Side-chain swaps in a minibinder against a PNKP phosphatase domain

A phenylalanine on a target loop is the landmark of this site, which also takes in a strand with backbone available for pairing and a helix bearing several charged side chains. The target is a polynucleotide kinase PNKP phosphatase domain-containing protein from Actinomycetes, possibly a single domain of it.

Target sequence: MTDAVIADLDGTLVDVSSILHHVTGDERDFAAFHSASRDCPPRPEVVEAVRAAHEQGRAVLVVTSREFVWRDLTLDWLQEHDVPYDQLVMRIVGDYRPDHVVKAEMLDQLEKDGYRVVEAWEDAEDIADLWCSRGIDVHVVG

Starting minibinder, 66 residues: SMNLTPKEEEELIKKLVPIIKEVYKEKGVEKRGFISSRMYNAIAKKAGYSDISNKVITKAIERIHQ

The predicted pose of the binder on its target:
């Protein structure tokens, strides 16, 4: 059993405020959103907290609703901003279930893999509620 | 990144389909909605690669769902 922290990506580690227009409104373009996220800045308070947790010996689990097709872009971003992580968990292409359903399943698998998640950073209220309901100490970002 | 001909890519996709199914079975069938780094590494190792294009893995997953 390894103590771990969860960090969400878009809106938590990555400040996506300048590119939200791609996915708000009637003509949503997630490909444009994810392509543009390559150049988005980090939220420094989150990145610093994640680094501190990692230096204290906790595993860092990046748990995102981003689809797996965007993995290389995501890895590049994490490397560029020196974000330590032990796992990156991504949604499968074409899975349109609500984020809280998919993230609950991701957590179930991570626990089965031997992680004990003690802390999380999250920007979405419903996901923060999910983590809290699972006994995780949640920091709501934003 | 791999530079595969279309024929080589199709052969890799065909090889990956049973491997991805095996990894999902080992982790539980209900866990098909996501891929973790651990799952990715297991798939690549079973296929005999240090790294596999995300596009190729995505195509293999799409084939499974057809």
């Amino acid at each position: 059993m390894t103590d771990a922290v969860i960090a969400d990506l878009d809106g938590t580690l990555v400040d996506v405020s300048s590119i939200l227009h791609h996915v708000t409104g009637d003509e949503r373009d997630f490909a444009a959103f994810h392509s543009a996220s390559r150049d988005c800045p980090p939220r420094p308070e989150v990145v610093e907290a994640v680094r501190a947790a990692h230096e204290q010996g906790r595993a860092v689990l990046v748990v995102t609703s981003r689809e797996f097709v965007w993995r290389d872009l995501t890895l590049d971003w994490l490397q560029e901003h020196d974000v330590p992580y032990d796992q990156l968990v991504m949604r499968i292409v074409g899975d349109y279930r609500p984020d809280h359903v998919v993230k609950a399943e991701m957590l179930d698998q991570l626990e089965k893999d031997g992680y004990r998640v003690v802390e999380a950073w999250e920007d979405a209220e419903d996901i923060a509620d999910l983590w809290c309901s699972r006994g995780i100490d949640v920091h709501v970002v934003g | 990144s791999m530079n595969l001909t279309p024929k080589e890519e199709e052969e890799l996709i065909k090889k990956l389909v049973p491997i991805i199914k095996e990894v999902y079975k080992e982790k539980g069938v209900e866990k098909r909605g996501f891929i973790s780094s651990r799952m990715y590494n297991a798939i690549a190792k079973k296929a005999g690669y240090s790294d596999i294009s995300n596009k190729v893995i995505t195509k293999a997953i799409e084939r499974i769902h057809q």

Nothing here has been measured; structures and outcomes alike are computed. Each trial makes one swap in the incumbent, the best design so far.

Trial 1. F34A removes the ring of Phe34, which sits on the binder's strand and lies against target Val89, Glu105, Met106 and Gln109. We'd expect this variant to bind more weakly than the starting design, which stays the incumbent. No reliable pose emerges, but the likely trouble is that a methyl group cannot fill the space between the target's strand and helix.

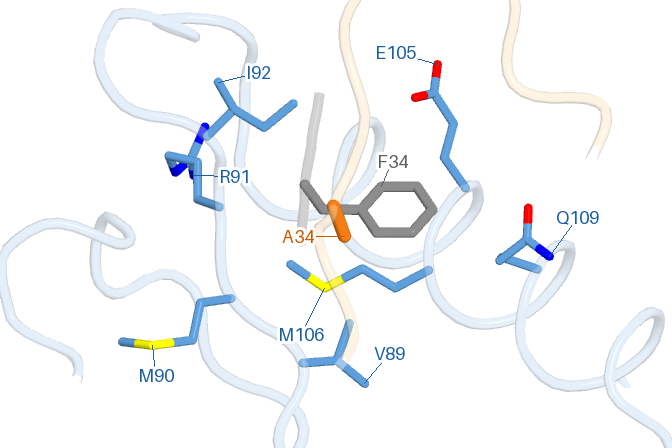
F34A near target Val89, Glu105, Met106 and Gln109, with the old side chain gray, the new one orange and target residues blue. The close-ups each come from a single predicted structure, whose polar contacts are dashed; the text follows the consensus of the predictions, so the two can differ.

Trial 2. N54W changes Asn54 on the binder's third helix, which touches target Phe68 and Arg71 and hydrogen-bonds to Asp72. Grafting it onto the incumbent leaves the predicted grip about the same, so Asn54 stays. The tryptophan rests on target Phe68 and Val69 without the hydrogen bond, and binder Tyr24 leaves target Ile92. New nonpolar contact may roughly offset the losses.

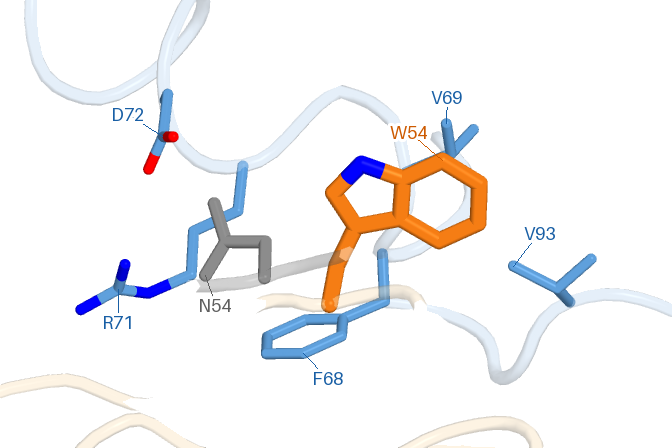
N54W beside target Phe68, Val69, Arg71 and Asp72.

Trial 3. I35W enlarges Ile35, a binder strand residue that touches target Phe68 and Ile92 and pairs its backbone with Met90. If this swap goes ahead, the incumbent is predicted to remain the better binder. The variant cannot be placed with confidence; an indole may be too bulky to let the strands pair.

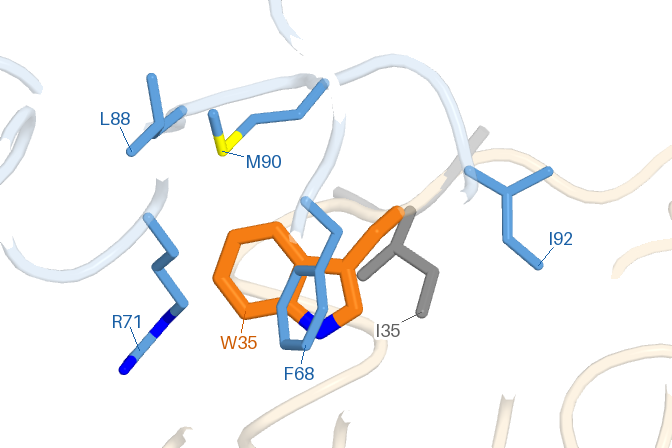
I35W with target Phe68, Met90 and Ile92.

Trial 4. K27I replaces Lys27 on the binder's first helix, which forms a salt bridge with target Asp113 and a backbone hydrogen bond to Lys112. Computed affinity is far higher, and the variant becomes the incumbent. Ile27 only grazes target Gln109 and Asp113, but binder Gly28 now bonds to target Lys112 and binder Lys31 meets target Glu105, while binder Tyr24 loses target Ile92. The gain plausibly comes from the neighboring loop settling differently once the lysine is gone.

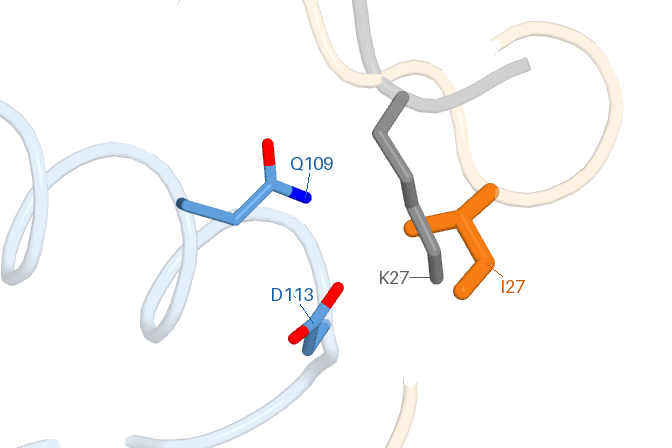
K27I near target Gln109 and Asp113.

Trial 5. N54S shortens the binder asparagine that meets target Phe68, Arg71 and Asp72. We'd expect binding on par with the incumbent's, and the swap is not kept. Serine touches target Phe68 and Val69 and hydrogen-bonds to the Val69 backbone, while binder Tyr40 loses target Phe68. With both a small and a large replacement tolerated, this position appears permissive.

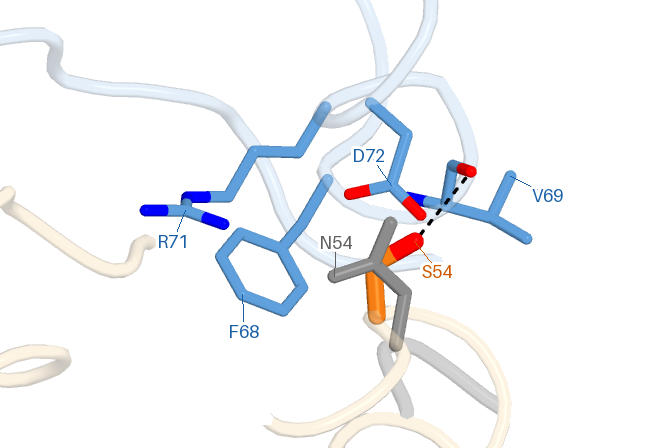
N54S among target Phe68, Val69, Arg71 and Asp72.

Trial 6. F34R puts arginine where the binder's ring meets target Val89, Glu105, Met106 and Gln109. This greatly loosens the modelled grip, so Phe34 stays. There is no trustworthy pose to inspect, but a charged group probably suits the nonpolar surface of Val89 and Met106 poorly, even with acidic residues nearby.

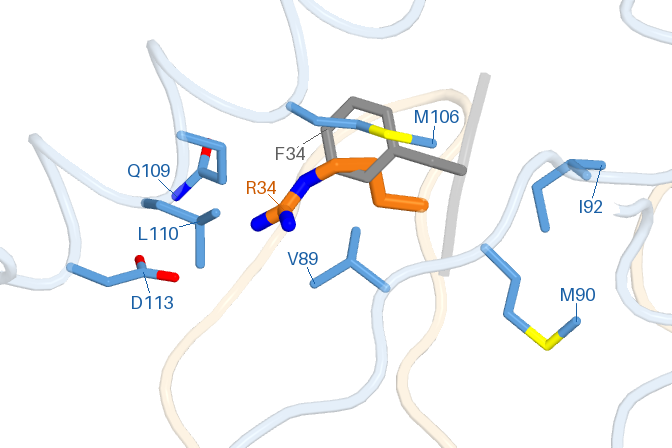
F34R with target Val89, Met106, Gln109 and Asp113.

Trial 7. I61Q replaces Ile61, which in the incumbent reaches from the third helix to target Ile92. If the swap is made, the incumbent is expected to be the better binder, and it stands. Glutamine scarcely reaches Ile92, suggesting that a useful hydrophobic contact has been given up.

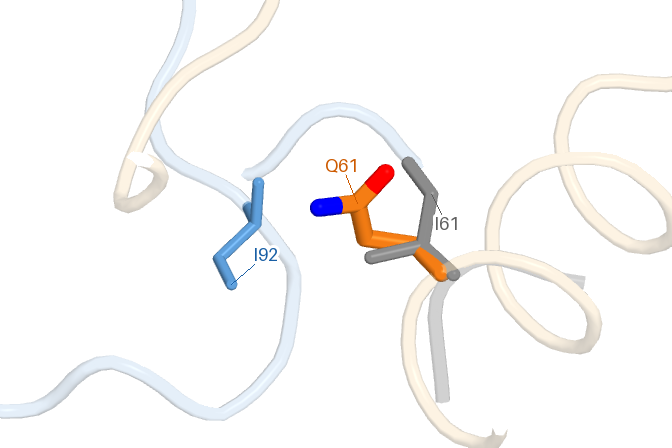
I61Q beside target Ile92.

Trial 8. V29T exchanges a methyl for a hydroxyl on Val29, a binder loop residue that just brushes target Gln109. Predicted affinity is far lower, and valine is retained. Threonine makes the same marginal contact, so the interface does not explain the drop. Perhaps the loop needs a nonpolar side chain here to hold its shape.

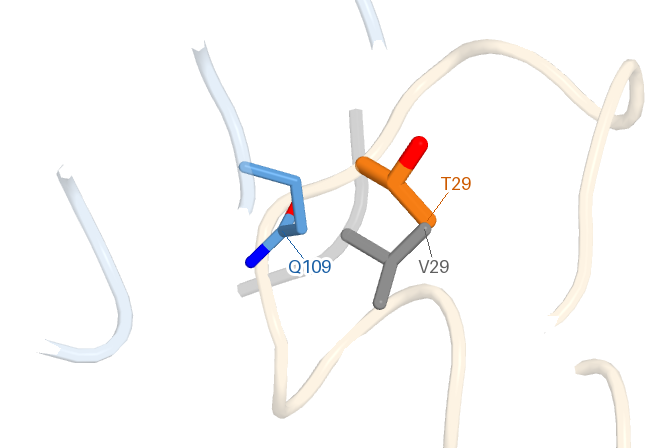
V29T near target Gln109.

Trial 9. R32V changes Arg32, in the same binder loop and only faintly in contact with target Ile92. We'd expect much weaker binding than the incumbent's, so arginine stays. Valine touches Ile92 just as faintly, leaving the cause unclear. A beta-branched residue might disturb the adjacent binder Gly33, whose backbone pairs with that of target Ile92.

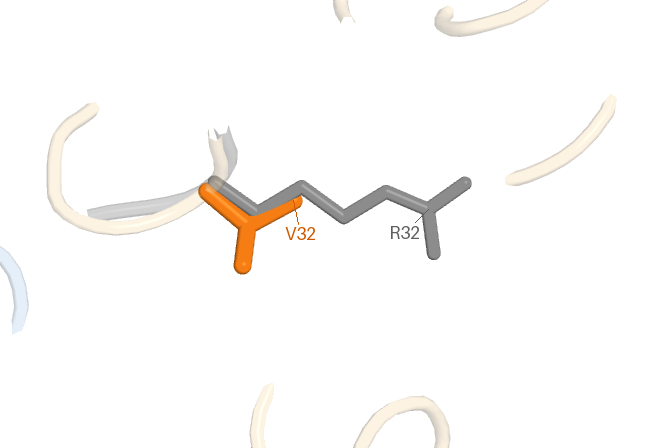
R32V, with no target residue close enough to be drawn.

Trial 10. D51Y replaces Asp51, a binder loop residue that skims target Arg71. Grafting it onto the incumbent improves the predicted grip, and it is carried forward with K27I. Tyr51 lies against target Asp72 and hydrogen-bonds to it, and binder Asn54 gains contact with target Val69. The longer reach probably helps, as may removing a negative charge near Asp72.

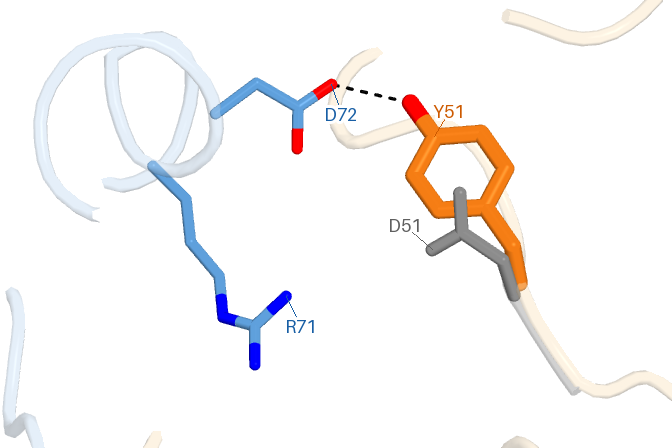
D51Y with target Arg71 and Asp72.

Trial 11. I35R introduces a charge at binder Ile35, which now rests on target Phe68 and still pairs with Met90. If this goes ahead, the incumbent is predicted to remain the better binder by far. The variant finds no convincing pose. Taken with the tryptophan result, this suggests that the position needs a compact, nonpolar side chain.

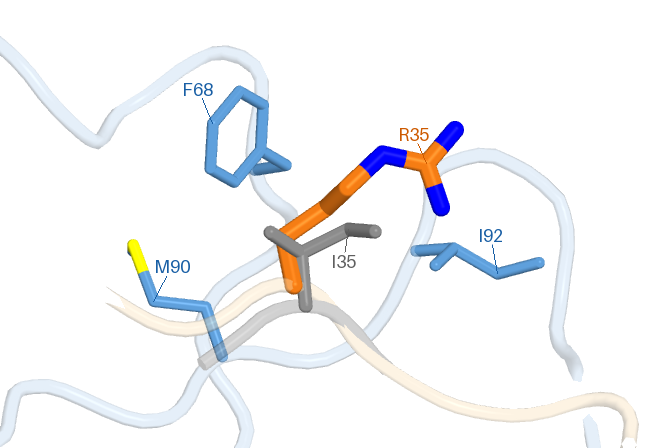
I35R near target Phe68, Met90 and Ile92.

Trial 12. G28Q adds a side chain to Gly28, the binder loop residue whose backbone bonds to target Lys112. Computed affinity is similar, and glycine stays. Gln28 preserves that bond, and the backbone of binder Ile27 gains one to target Gln109. A contact made through the main chain presumably works with either residue.

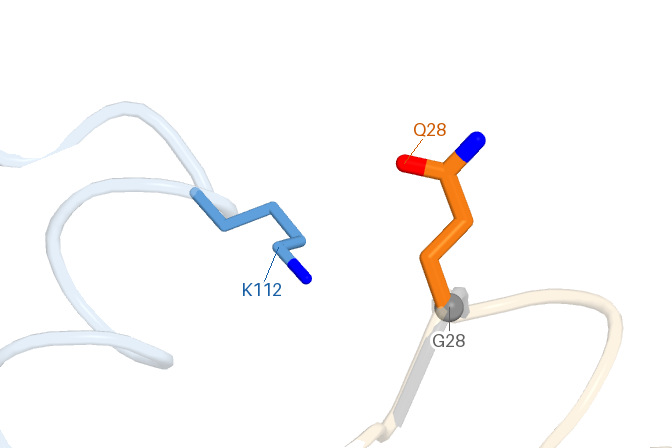
G28Q beside target Lys112.

Trial 13. S37L replaces Ser37 at the start of the binder's second helix. The serine nestles against target Gln87, bonds through its backbone to Gln87 and Leu88, and adds a hydroxyl bond to the Leu88 backbone. We'd expect this variant to bind far more weakly, and it is set aside. Leucine keeps the backbone pairing with Leu88 and reaches target Tyr85, but loses serine's other contacts. Binder Ile52 and Asn54 gain bonds to target Arg71, while binder Ile61 leaves target Ile92. The missing hydroxyl and added bulk are the likely costs.

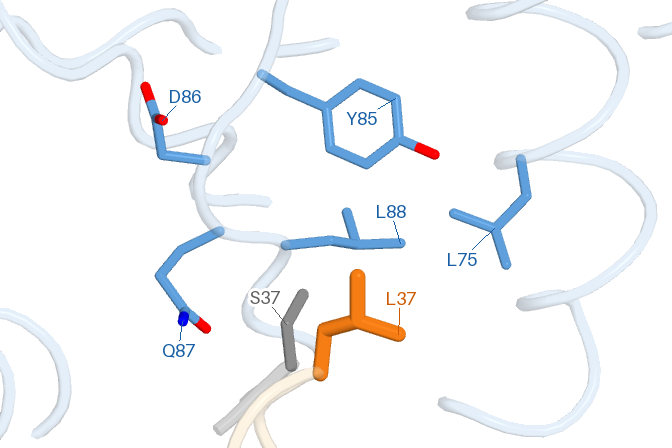
S37L with target Tyr85, Gln87 and Leu88.

Trial 14. S37I puts a beta-branched residue in place of the same serine, against target Gln87 and Leu88. The modelled grip loosens sharply, so Ser37 stays. Isoleucine touches target Leu75, Gln87 and Leu88 and keeps the backbone pairing. The same bonds to target Arg71 appear, but binder Arg38 and Met39 lose their packing against target Asp113 and Gln109, respectively. Nonpolar contact apparently cannot substitute for a small hydrogen-bond donor here.

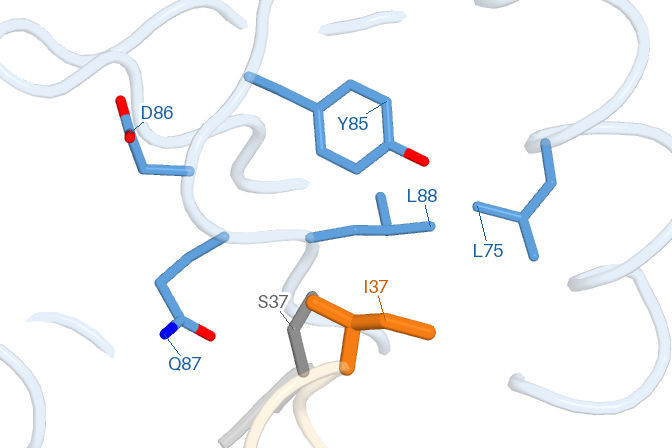
S37I with target Leu75, Gln87 and Leu88.

Trial 15. I27Q replaces binder Ile27, which lies at the fringe of target Gln109, Lys112 and Asp113. If it goes ahead, the incumbent is predicted to be matched, so isoleucine is kept. Gln27 makes a backbone hydrogen bond to target Gln109. Since a polar residue serves about equally well, the earlier gain probably owes more to removing lysine than to adding a hydrophobic group.

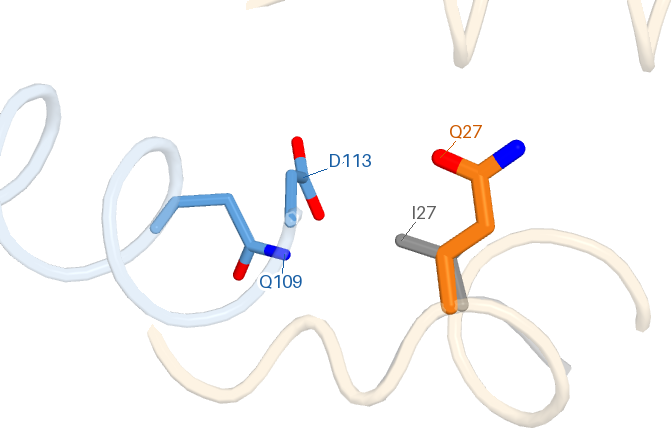
I27Q near target Gln109 and Asp113.

Trial 16. V29I adds a carbon to binder Val29, which makes only glancing contact with target Gln109. Predicted affinity is similar, and the incumbent stands. Isoleucine sits more fully against Gln109, while binder Met39 loses that contact and binder Ile61 loses target Ile92. Tolerating isoleucine but not threonine fits a need for nonpolar character here.

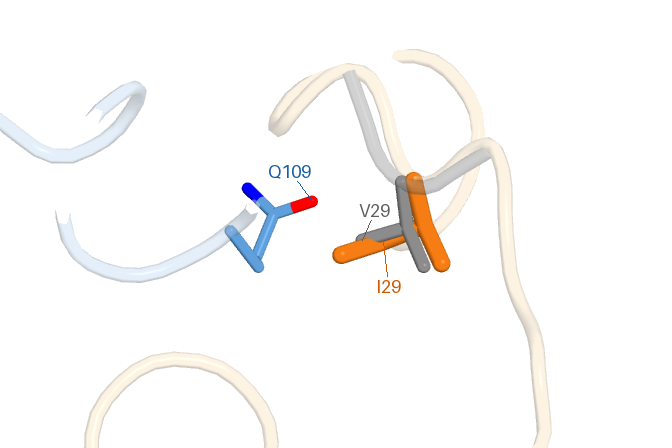
V29I beside target Gln109.

The best design overall is K27I/D51Y, predicted to bind far better than the start, with a confidently modelled interface.

Its sequence: SMNLTPKEEEELIKKLVPIIKEVYKEIGVEKRGFISSRMYNAIAKKAGYSYISNKVITKAIERIHQ

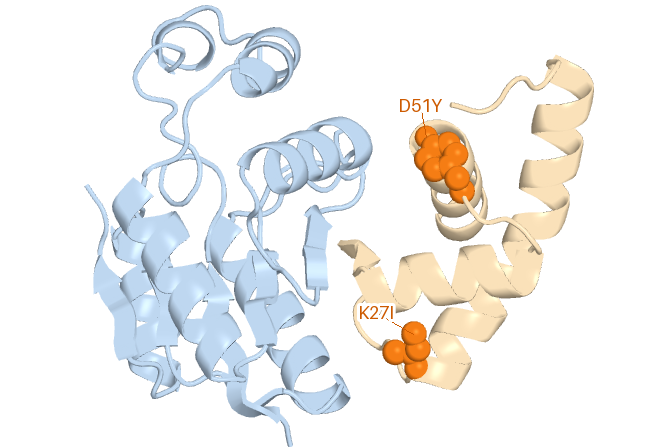
The whole final complex, with the target pale blue, the binder pale orange and the side chains of K27I/D51Y as orange spheres.

For this target, the predictions favor a binder whose residues 33, 35 and 37 pair with the backbone of target Ile92, Met90 and Leu88. Along that stretch they favor a phenylalanine at 34 against target Val89 and Met106, a compact hydrophobe at 35 against target Phe68, and a serine at 37 to bond to target Leu88. Around this core, the preferred binder residues are tyrosine at 51 for target Asp72, isoleucine at 61 for target Ile92, and an uncharged isoleucine or glutamine at 27. Binder positions 28 and 54 tolerate the swaps tried.

The predictions argue against alanine or arginine at binder position 34, tryptophan or arginine at 35, larger aliphatic residues at 37, glutamine at 61, and lysine at 27 despite its salt bridge. They also favor keeping 29 nonpolar and 32 as arginine rather than valine, although Val29 and Arg32 hardly meet the target.